The target is the gamma subunit of glutaconyl-CoA decarboxylase from Clostridia.

Target sequence: MKKYKITVNGKTYEVEVEEIGAQNFIPTQTANAPTSPEVTQQPKPQPQPKQKNSGTVGKQKITSPMPGTIMSINKKPGGKIQKGDVIMILEAMKMENEIIAPEDGVITSIDTSEGASVNTGDILATFE

Starting minibinder sequence: SYLMRRFYYLIERAKEYLRAGEFDKYEAVEDEAAGVIKAIAEDIARRNYSSPGERRAAKKAVAFELMTIYFGYIHPDLRAAEERRRQ

Co-folded model of the target and the binder:
């Protein structure tokens, strides 16, 4: 039995999850070793000293947490943001999901467009 | 609970269909998972808030987290399946 903590607006909820039956196939070796297709975000330090000045100007990146379609973009480059501001709306699983600013700052780029399809990990915007 | 068990069951089915290249079946699983996610989010919101505005906000936030969990589990298989379709 697994318990998940879900934090919403500073409140944490405990969601109790029960794994049923024999569906505990989690990494039964079958799959993961060779297909370890770079599970998101394990790339430790892959220093890319060649691109000091191109493509990584923003201090922080806002990435898509899931595949979906960008429904609206509420901020523009140069726009100020506060933690919690809605930067854009992503449709996934037929639900509108707010992509929010993780910290105060200023948008440096918008790297997608309304109507665009995005995948997990795609950069949507940068800010500093 | 039954909905959370169904949620994890659907994750495993999604992985199986993606590995098998059964994209139509995978899409059906994703549709059912969306319904299960909404039901879980509604239940959590109802149990923890009485204001309609707070319930709507909580439902959205919980659904977002559950979708993130769903796609986090299937991400390697989804990526691999998409690459196979291009090749």
């Amino acid at each position: 039995m697994k318990k998940y903590k879900i934090t919403v607006n500073g409140k944490t909820y405990e969601v109790e999850v029960e794994e049923i039956g024999a569906q505990n196939f989690i990494p039964t070796q079958t799959a993961n070793a060779p297909t370890s297709p770079e599970v998101t975000q394990q790339p430790k330090p892959q220093p890319q000293p060649k691109q000091k000045n191109s493509g990584t100007v923003g201090k922080q990146k806002i990435t898509s947490p899931m595949p979906g379609t960008i429904m609206s973009i509420n901020k523009k480059p140069g726009g100020k943001i506060q933690k919690g501001d809605v930067i854009m709306i992503l449709e996934a699983m037929k639900m509108e999901n707010e992509i929010i600013a993780p910290e105060d700052g200023v948008i440096t780029s918008i790297d997608t467009s309304e109507g665009a399809s995005v995948n997990t990990g795609d950069i949507l915007a940068t800010f500093e | 609970s039954y909905l959370m068990r169904r949620f994890y069951y659907l994750i495993e089915r999604a992985k199986e269909y993606l590995r098998a290249g059964e994209f139509d079946k995978y899409e059906a699983v994703e549709d059912e998972a969306a319904g299960v996610i909404k039901a879980i989010a509604e239940d959590i919101a109802r149990r923890n808030y009485s204001s309609p505005g707070e319930r709507r906000a909580a439902k959205k936030a919980v659904a977002f987290e559950l979708m993130t969990i769903y796609f986090g589990y299937i991400h390697p298989d989804l990526r691999a399946a998409e690459e196979r379709r291009r090749q």

All structures and binding outcomes here are computed predictions, not laboratory measurements.

## Round 1

Binder Ala34 rests against target Met93, and binder Asn48 against target Tyr13. What does Ala34Leu/Asn48Val do?

It is predicted to weaken binding, so the starting design remains the parent sequence, the best so far. The binder shifts, Leu34 meets target Met95, and Val48 has no steady partner. Losing the Tyr13 contact may contribute.

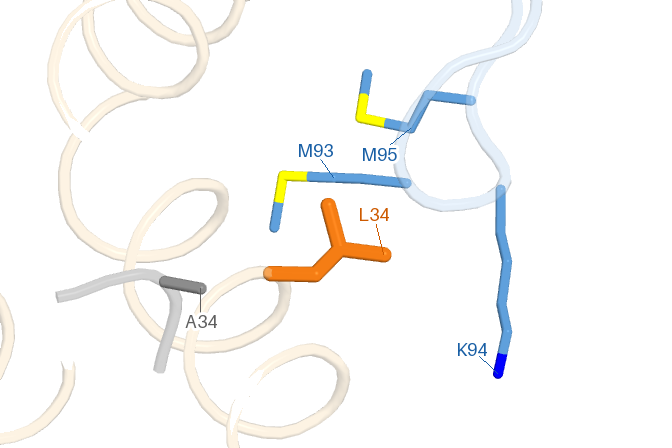
Ala34Leu, with the old side chain gray, the new one orange, and target Met93, Lys94 and Met95 blue. The close-ups each come from a single predicted structure, whose polar contacts are dashed; the text goes by what most predictions agree on, which may be fewer bonds.

## Round 2

Binder Tyr70 and Phe71 both touch target Met93, and Phe71 also covers target Met66 and Pro67. How does Tyr70Phe/Phe71Glu fare?

Predicted affinity decreases sharply, and the pair is discarded. No reliable pose emerges, but burying a charge against this nonpolar patch is probably costly.

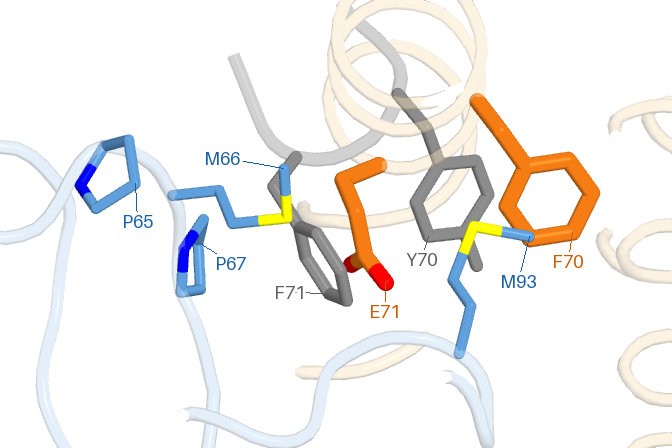
Tyr70Phe/Phe71Glu with target Pro65, Met66, Pro67 and Met93.

## Round 3

Binder Met67 sits among target Met66, Ala92, Met93, Met95 and Asn97, while binder Thr68 grazes target Pro65 and Met66. What follows from Met67Gln/Thr68Val?

This design is predicted to bind better and becomes the parent sequence. Gln67 keeps the methionine contacts and hydrogen-bonds to Asn97, Val68 remains peripheral, and binder Ile37 reaches target Met95. Glutamine plausibly suits a greasy site with a polar edge.

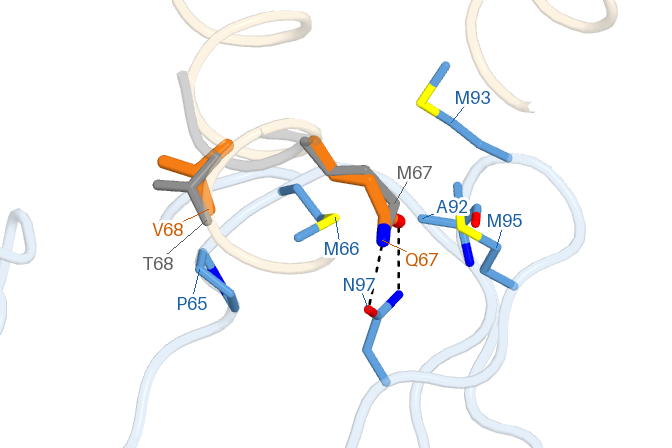
Met67Gln/Thr68Val with target Met66, Met93, Met95 and Asn97.

## Round 4

Binder Arg5 forms a salt bridge with target Glu18 and touches target Ile20; binder Ala34 meets target Met93. Does Arg5Asp/Ala34Glu matter?

Predicted affinity hardly changes, and the parent sequence stays. Asp5 only brushes target Val17, while Glu34 lies against target Met93 and Lys94. The salt bridge may be dispensable, or its loss offset.

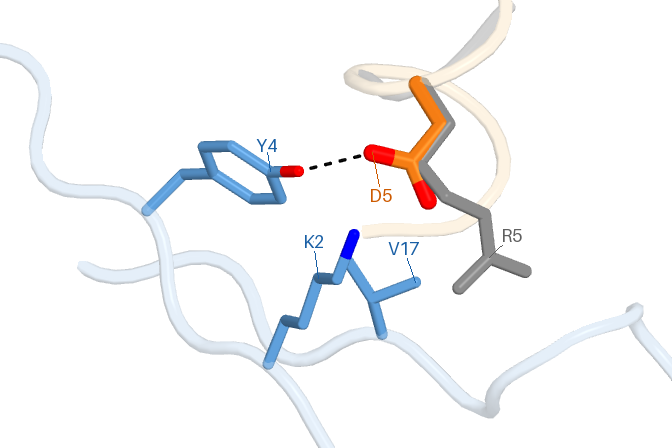
Arg5Asp with target Lys2, Tyr4 and Val17, the old binder overlaid on the new pose.

## Round 5

Binder Phe71 covers target Met66, Pro67 and Met93, and binder Leu78 skims that proline. What is the effect of Phe71Trp/Leu78Val?

The pair is expected to reduce affinity and is dropped. Trp71 keeps the same partners, but the pose moves and Val78 loses touch. The larger ring may fit less comfortably.

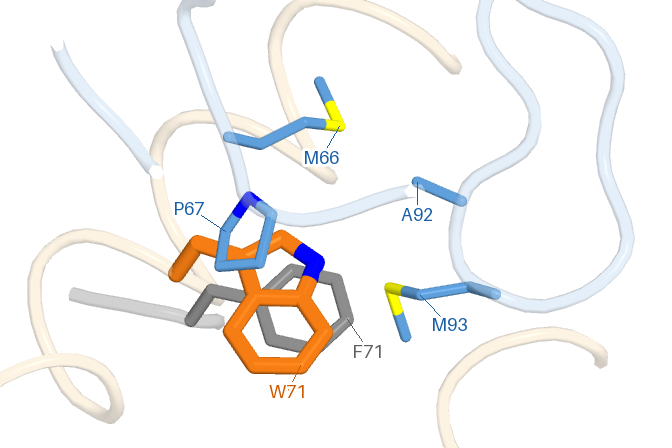
Phe71Trp with target Met66, Pro67, Ala92 and Met93.

## Round 6

Binder Ser1 shares a backbone hydrogen bond with target Glu16, and binder Glu12 grazes target Phe25. How does Ser1Tyr/Glu12Phe compare?

It scores far below the parent sequence and is rejected. Neither new residue holds a contact, although binder Tyr9 gains Phe25. The missing backbone bond is one possible cause.

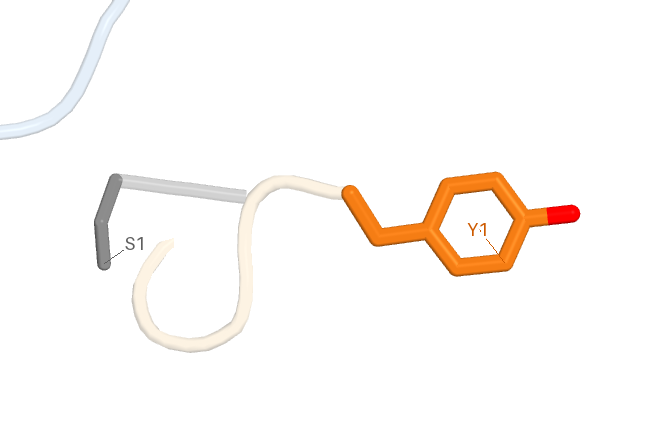
Ser1Tyr, the old binder overlaid on the new pose, with no target residue near enough to draw.

## Round 7

Binder Tyr8 contacts target Tyr4 and Val17; binder Phe64 contacts target Pro65, Met66 and Asn97. What comes of Tyr8Glu/Phe64Met?

Predicted binding is about level, so neither is kept. In a shifted pose, Glu8 touches target Val8 and hydrogen-bonds to the backbone of target Asn9. Met64 retains only Asn97, and binder Ile37 leaves target Met95. Gains and losses may cancel.

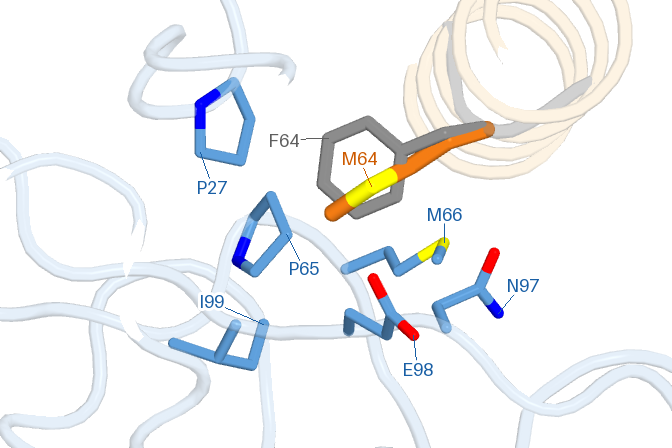
Phe64Met with target Pro65, Met66 and Asn97, the old binder overlaid on the new pose.

## Round 8

Binder Glu12 brushes target Phe25, and binder Lys38 lies along target Met95. Does Glu12Leu/Lys38Tyr help or hurt?

Predicted affinity decreases, leaving the parent sequence in place. Leu12 has no steady partner, Tyr38 only skims Met95, and binder Leu66 loses target Ile6 as the pose moves. Looser packing may be responsible.

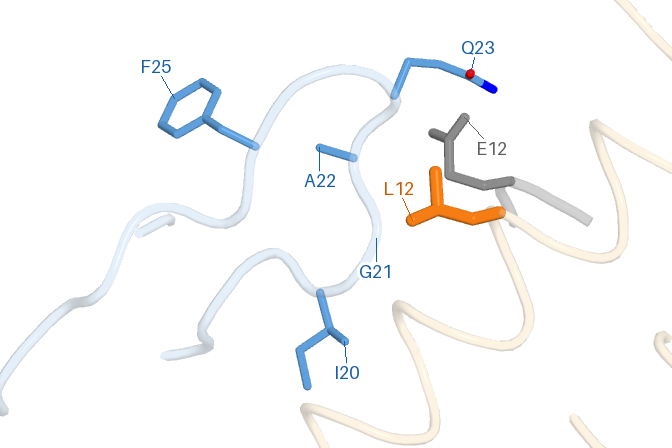
Glu12Leu with target Ile20, Gln23 and Phe25.

## Round 9

Binder Glu30 touches target Met93, and binder Phe64 spans target Pro65, Met66 and Asn97. What happens with Glu30Asp/Phe64Gly?

The design is predicted to bind far worse and is discarded. Asp30 keeps Met93, but Gly64 scarcely reaches Met66 and Asn97. Removing the ring probably outweighs new contacts from binder Gln67 and Leu78 to target Ala92 and Pro67, respectively. Glycine may also destabilize the helix.

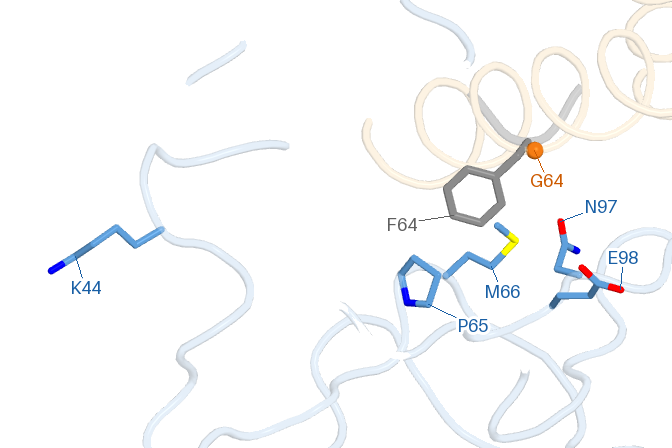
Phe64Gly with target Pro65, Met66, Asn97 and Glu98.

## Round 10

Binder Ser1 pairs backbones with target Glu16, while binder Tyr49 leans on and hydrogen-bonds to target Tyr13. How does Ser1Glu/Tyr49Ile do?

It is predicted to weaken binding greatly and is dropped. Both positions lose their partners, the pose changes, and binder Ala61 and Leu66 leave target Val8 and Ile6. Either lost hydrogen bond could have helped position this design.

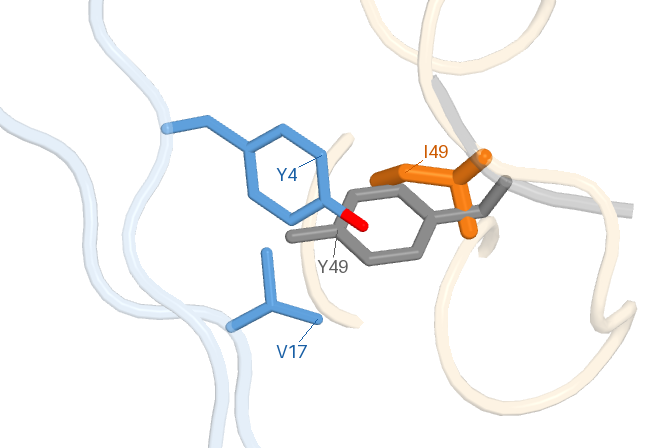
Tyr49Ile with target Tyr4 and Val17, the old binder overlaid on the new pose.

## Round 11

Binder Lys38 rests on target Met95, and binder His75 has no steady contact. What does Lys38Arg/His75Glu bring?

The pair is expected to enhance affinity and enters the parent sequence. Arg38 only grazes target Met93 and Met95. Glu75 touches target Pro67 and hydrogen-bonds to both backbone and side chain of target Thr120, the likelier source of the gain. Binder Phe71 also picks up target Ala92, and binder Arg79 target Asn119.

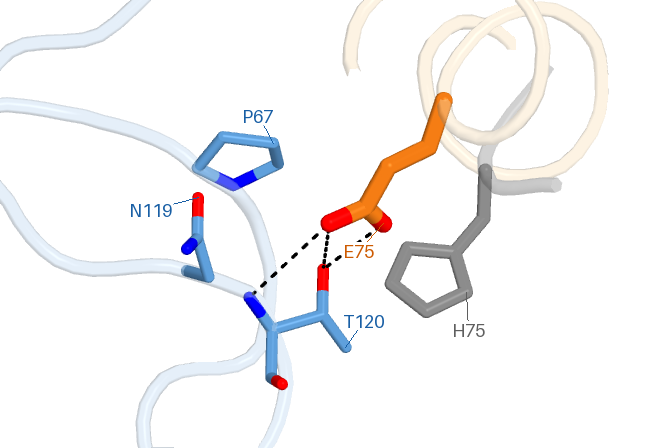
His75Glu with target Pro67, Asn119 and Thr120.

## Round 12

Binder Lys60 forms a salt bridge with target Glu98, and binder Glu75 engages target Pro67 and Thr120. Where does Lys60Arg/Glu75Arg land?

It scores about level with the parent sequence, which stays. Arg60 preserves the bridge, and Arg75 still hydrogen-bonds to the Thr120 backbone, suggesting that bonding matters more there than charge. The shifted binder loses its recent contacts with target Ala92 and Asn119, while its Tyr8 hydrogen-bonds to target Tyr4.

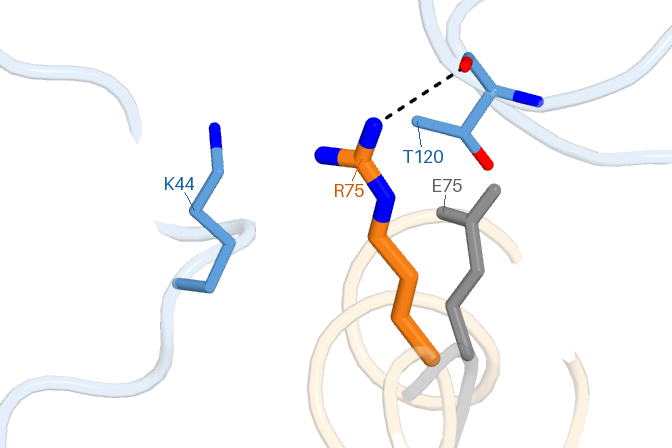
Glu75Arg with target Lys44 and Thr120, the old binder overlaid on the new pose.

## Round 13

Binder Asp31 makes a salt bridge with target Lys94; binder Gln67 touches target Met66, Met93 and Met95 and hydrogen-bonds to target Asn97. What about Asp31Gln/Gln67Leu?

Predicted affinity decreases, so both substitutions are rejected. The pose shifts, Gln31 loses the bridge, and Leu67 keeps the methionines but cannot bond to Asn97. Either polar loss could explain the result.

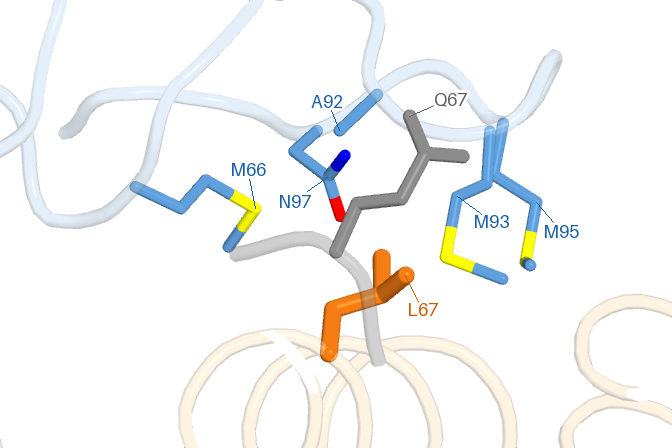
Gln67Leu with target Met66, Met93, Met95 and Asn97.

## Round 14

Binder Ala33 skims target Met93, while binder Glu75 meets target Pro67 and hydrogen-bonds to target Thr120. How does Ala33Ser/Glu75His turn out?

It is predicted to bind worse and is set aside. Ser33 still skims Met93, but His75 merely brushes Thr120 in an altered pose. With rounds 11 and 12, this suggests that hydrogen bonding to Thr120 is valuable.

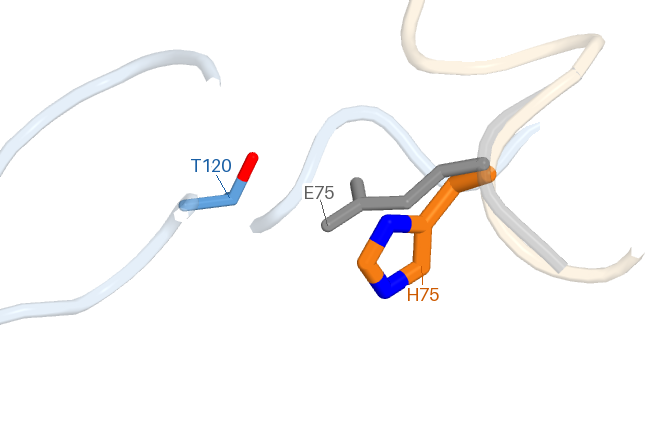
Glu75His with target Thr120, the old binder overlaid on the new pose.

## Round 15

Binder Glu12 now has no steady partner, and binder Tyr70 lies against target Met93. What results from Glu12Gly/Tyr70Trp?

Predicted affinity increases, making this the parent sequence. Gly12 makes no lasting contact, and Trp70 stays on Met93. The binder shifts, its Met4 and Tyr8 leaving target Val15 and Val17. A broader ring may cover methionine better, though the contacts alone do not explain the gain.

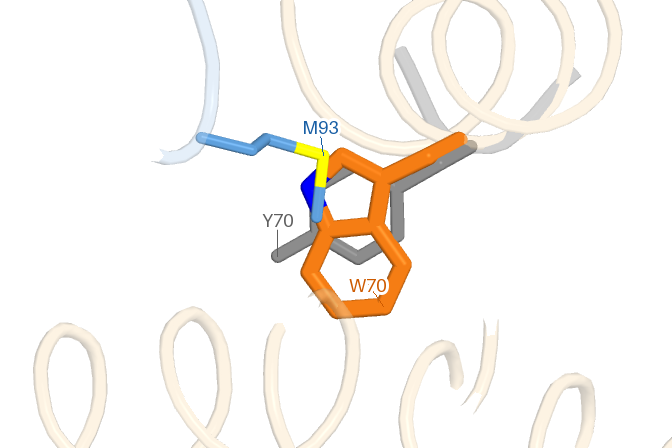
Tyr70Trp with target Met93, the old binder overlaid on the new pose.

## Round 16

Binder Ile37 contacts target Met93 and Met95, while binder Tyr73 has no stable partner. What does Ile37Met/Tyr73Trp do?

It is expected to reduce affinity and is not kept. Met37 holds only Met93, Trp73 grazes target Pro34, and binder Gln67 loses Met93 as the pose moves. Branched isoleucine may fit the methionine pair better.

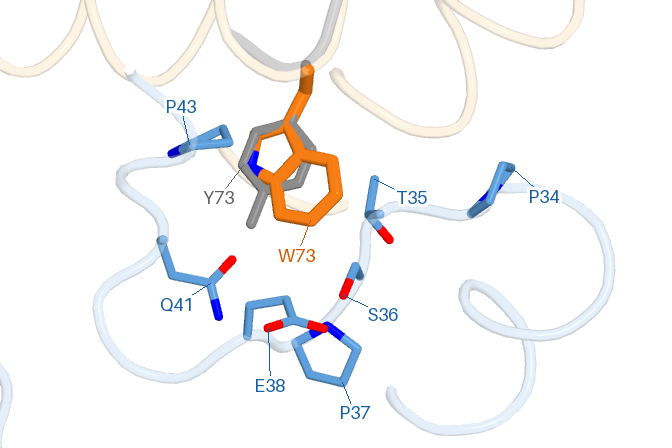
Tyr73Trp with target Pro34, Thr35 and Pro37, the old binder overlaid on the new pose.

## What the predictions favor

The best design comes from round 15 and is predicted to bind far better than the start, with a confidently modelled interface. It carries Glu12Gly/Lys38Arg/Met67Gln/Thr68Val/Tyr70Trp/His75Glu.

Final sequence: SYLMRRFYYLIGRAKEYLRAGEFDKYEAVEDEAAGVIRAIAEDIARRNYSSPGERRAAKKAVAFELQVIWFGYIEPDLRAAEERRRQ

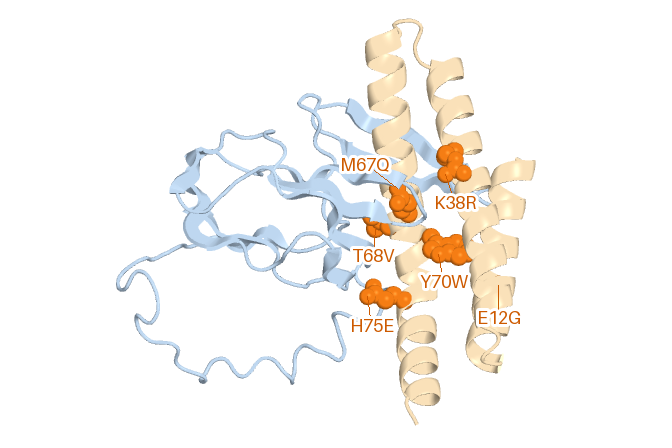
The final complex, target pale blue and binder pale orange, with side chains that differ from the start as orange spheres.

Because substitutions come in pairs, preferences at single positions are inferences. The predictions favor nonpolar cover, from the binder's second and third helices, over target Pro65, Met66, Pro67, Met93 and Met95. In the binder, that means isoleucine at 37, a large hydrophobic residue at 64, tryptophan at 70 and phenylalanine at 71.

Around this patch they favor polar partners: binder Gln67 for target Asn97, and glutamate or arginine at binder position 75 for target Thr120. Binder Asp31 and Lys60 add salt bridges to target Lys94 and Glu98.

Binder changes to avoid are a charge or extra bulk at 71, glycine at 64, and side chains that give up the hydrogen bonds at 67 or 75. Replacing binder Ser1 or Tyr49 also accompanies large predicted losses in an earlier parent sequence, although neither is among the final design's main contacts.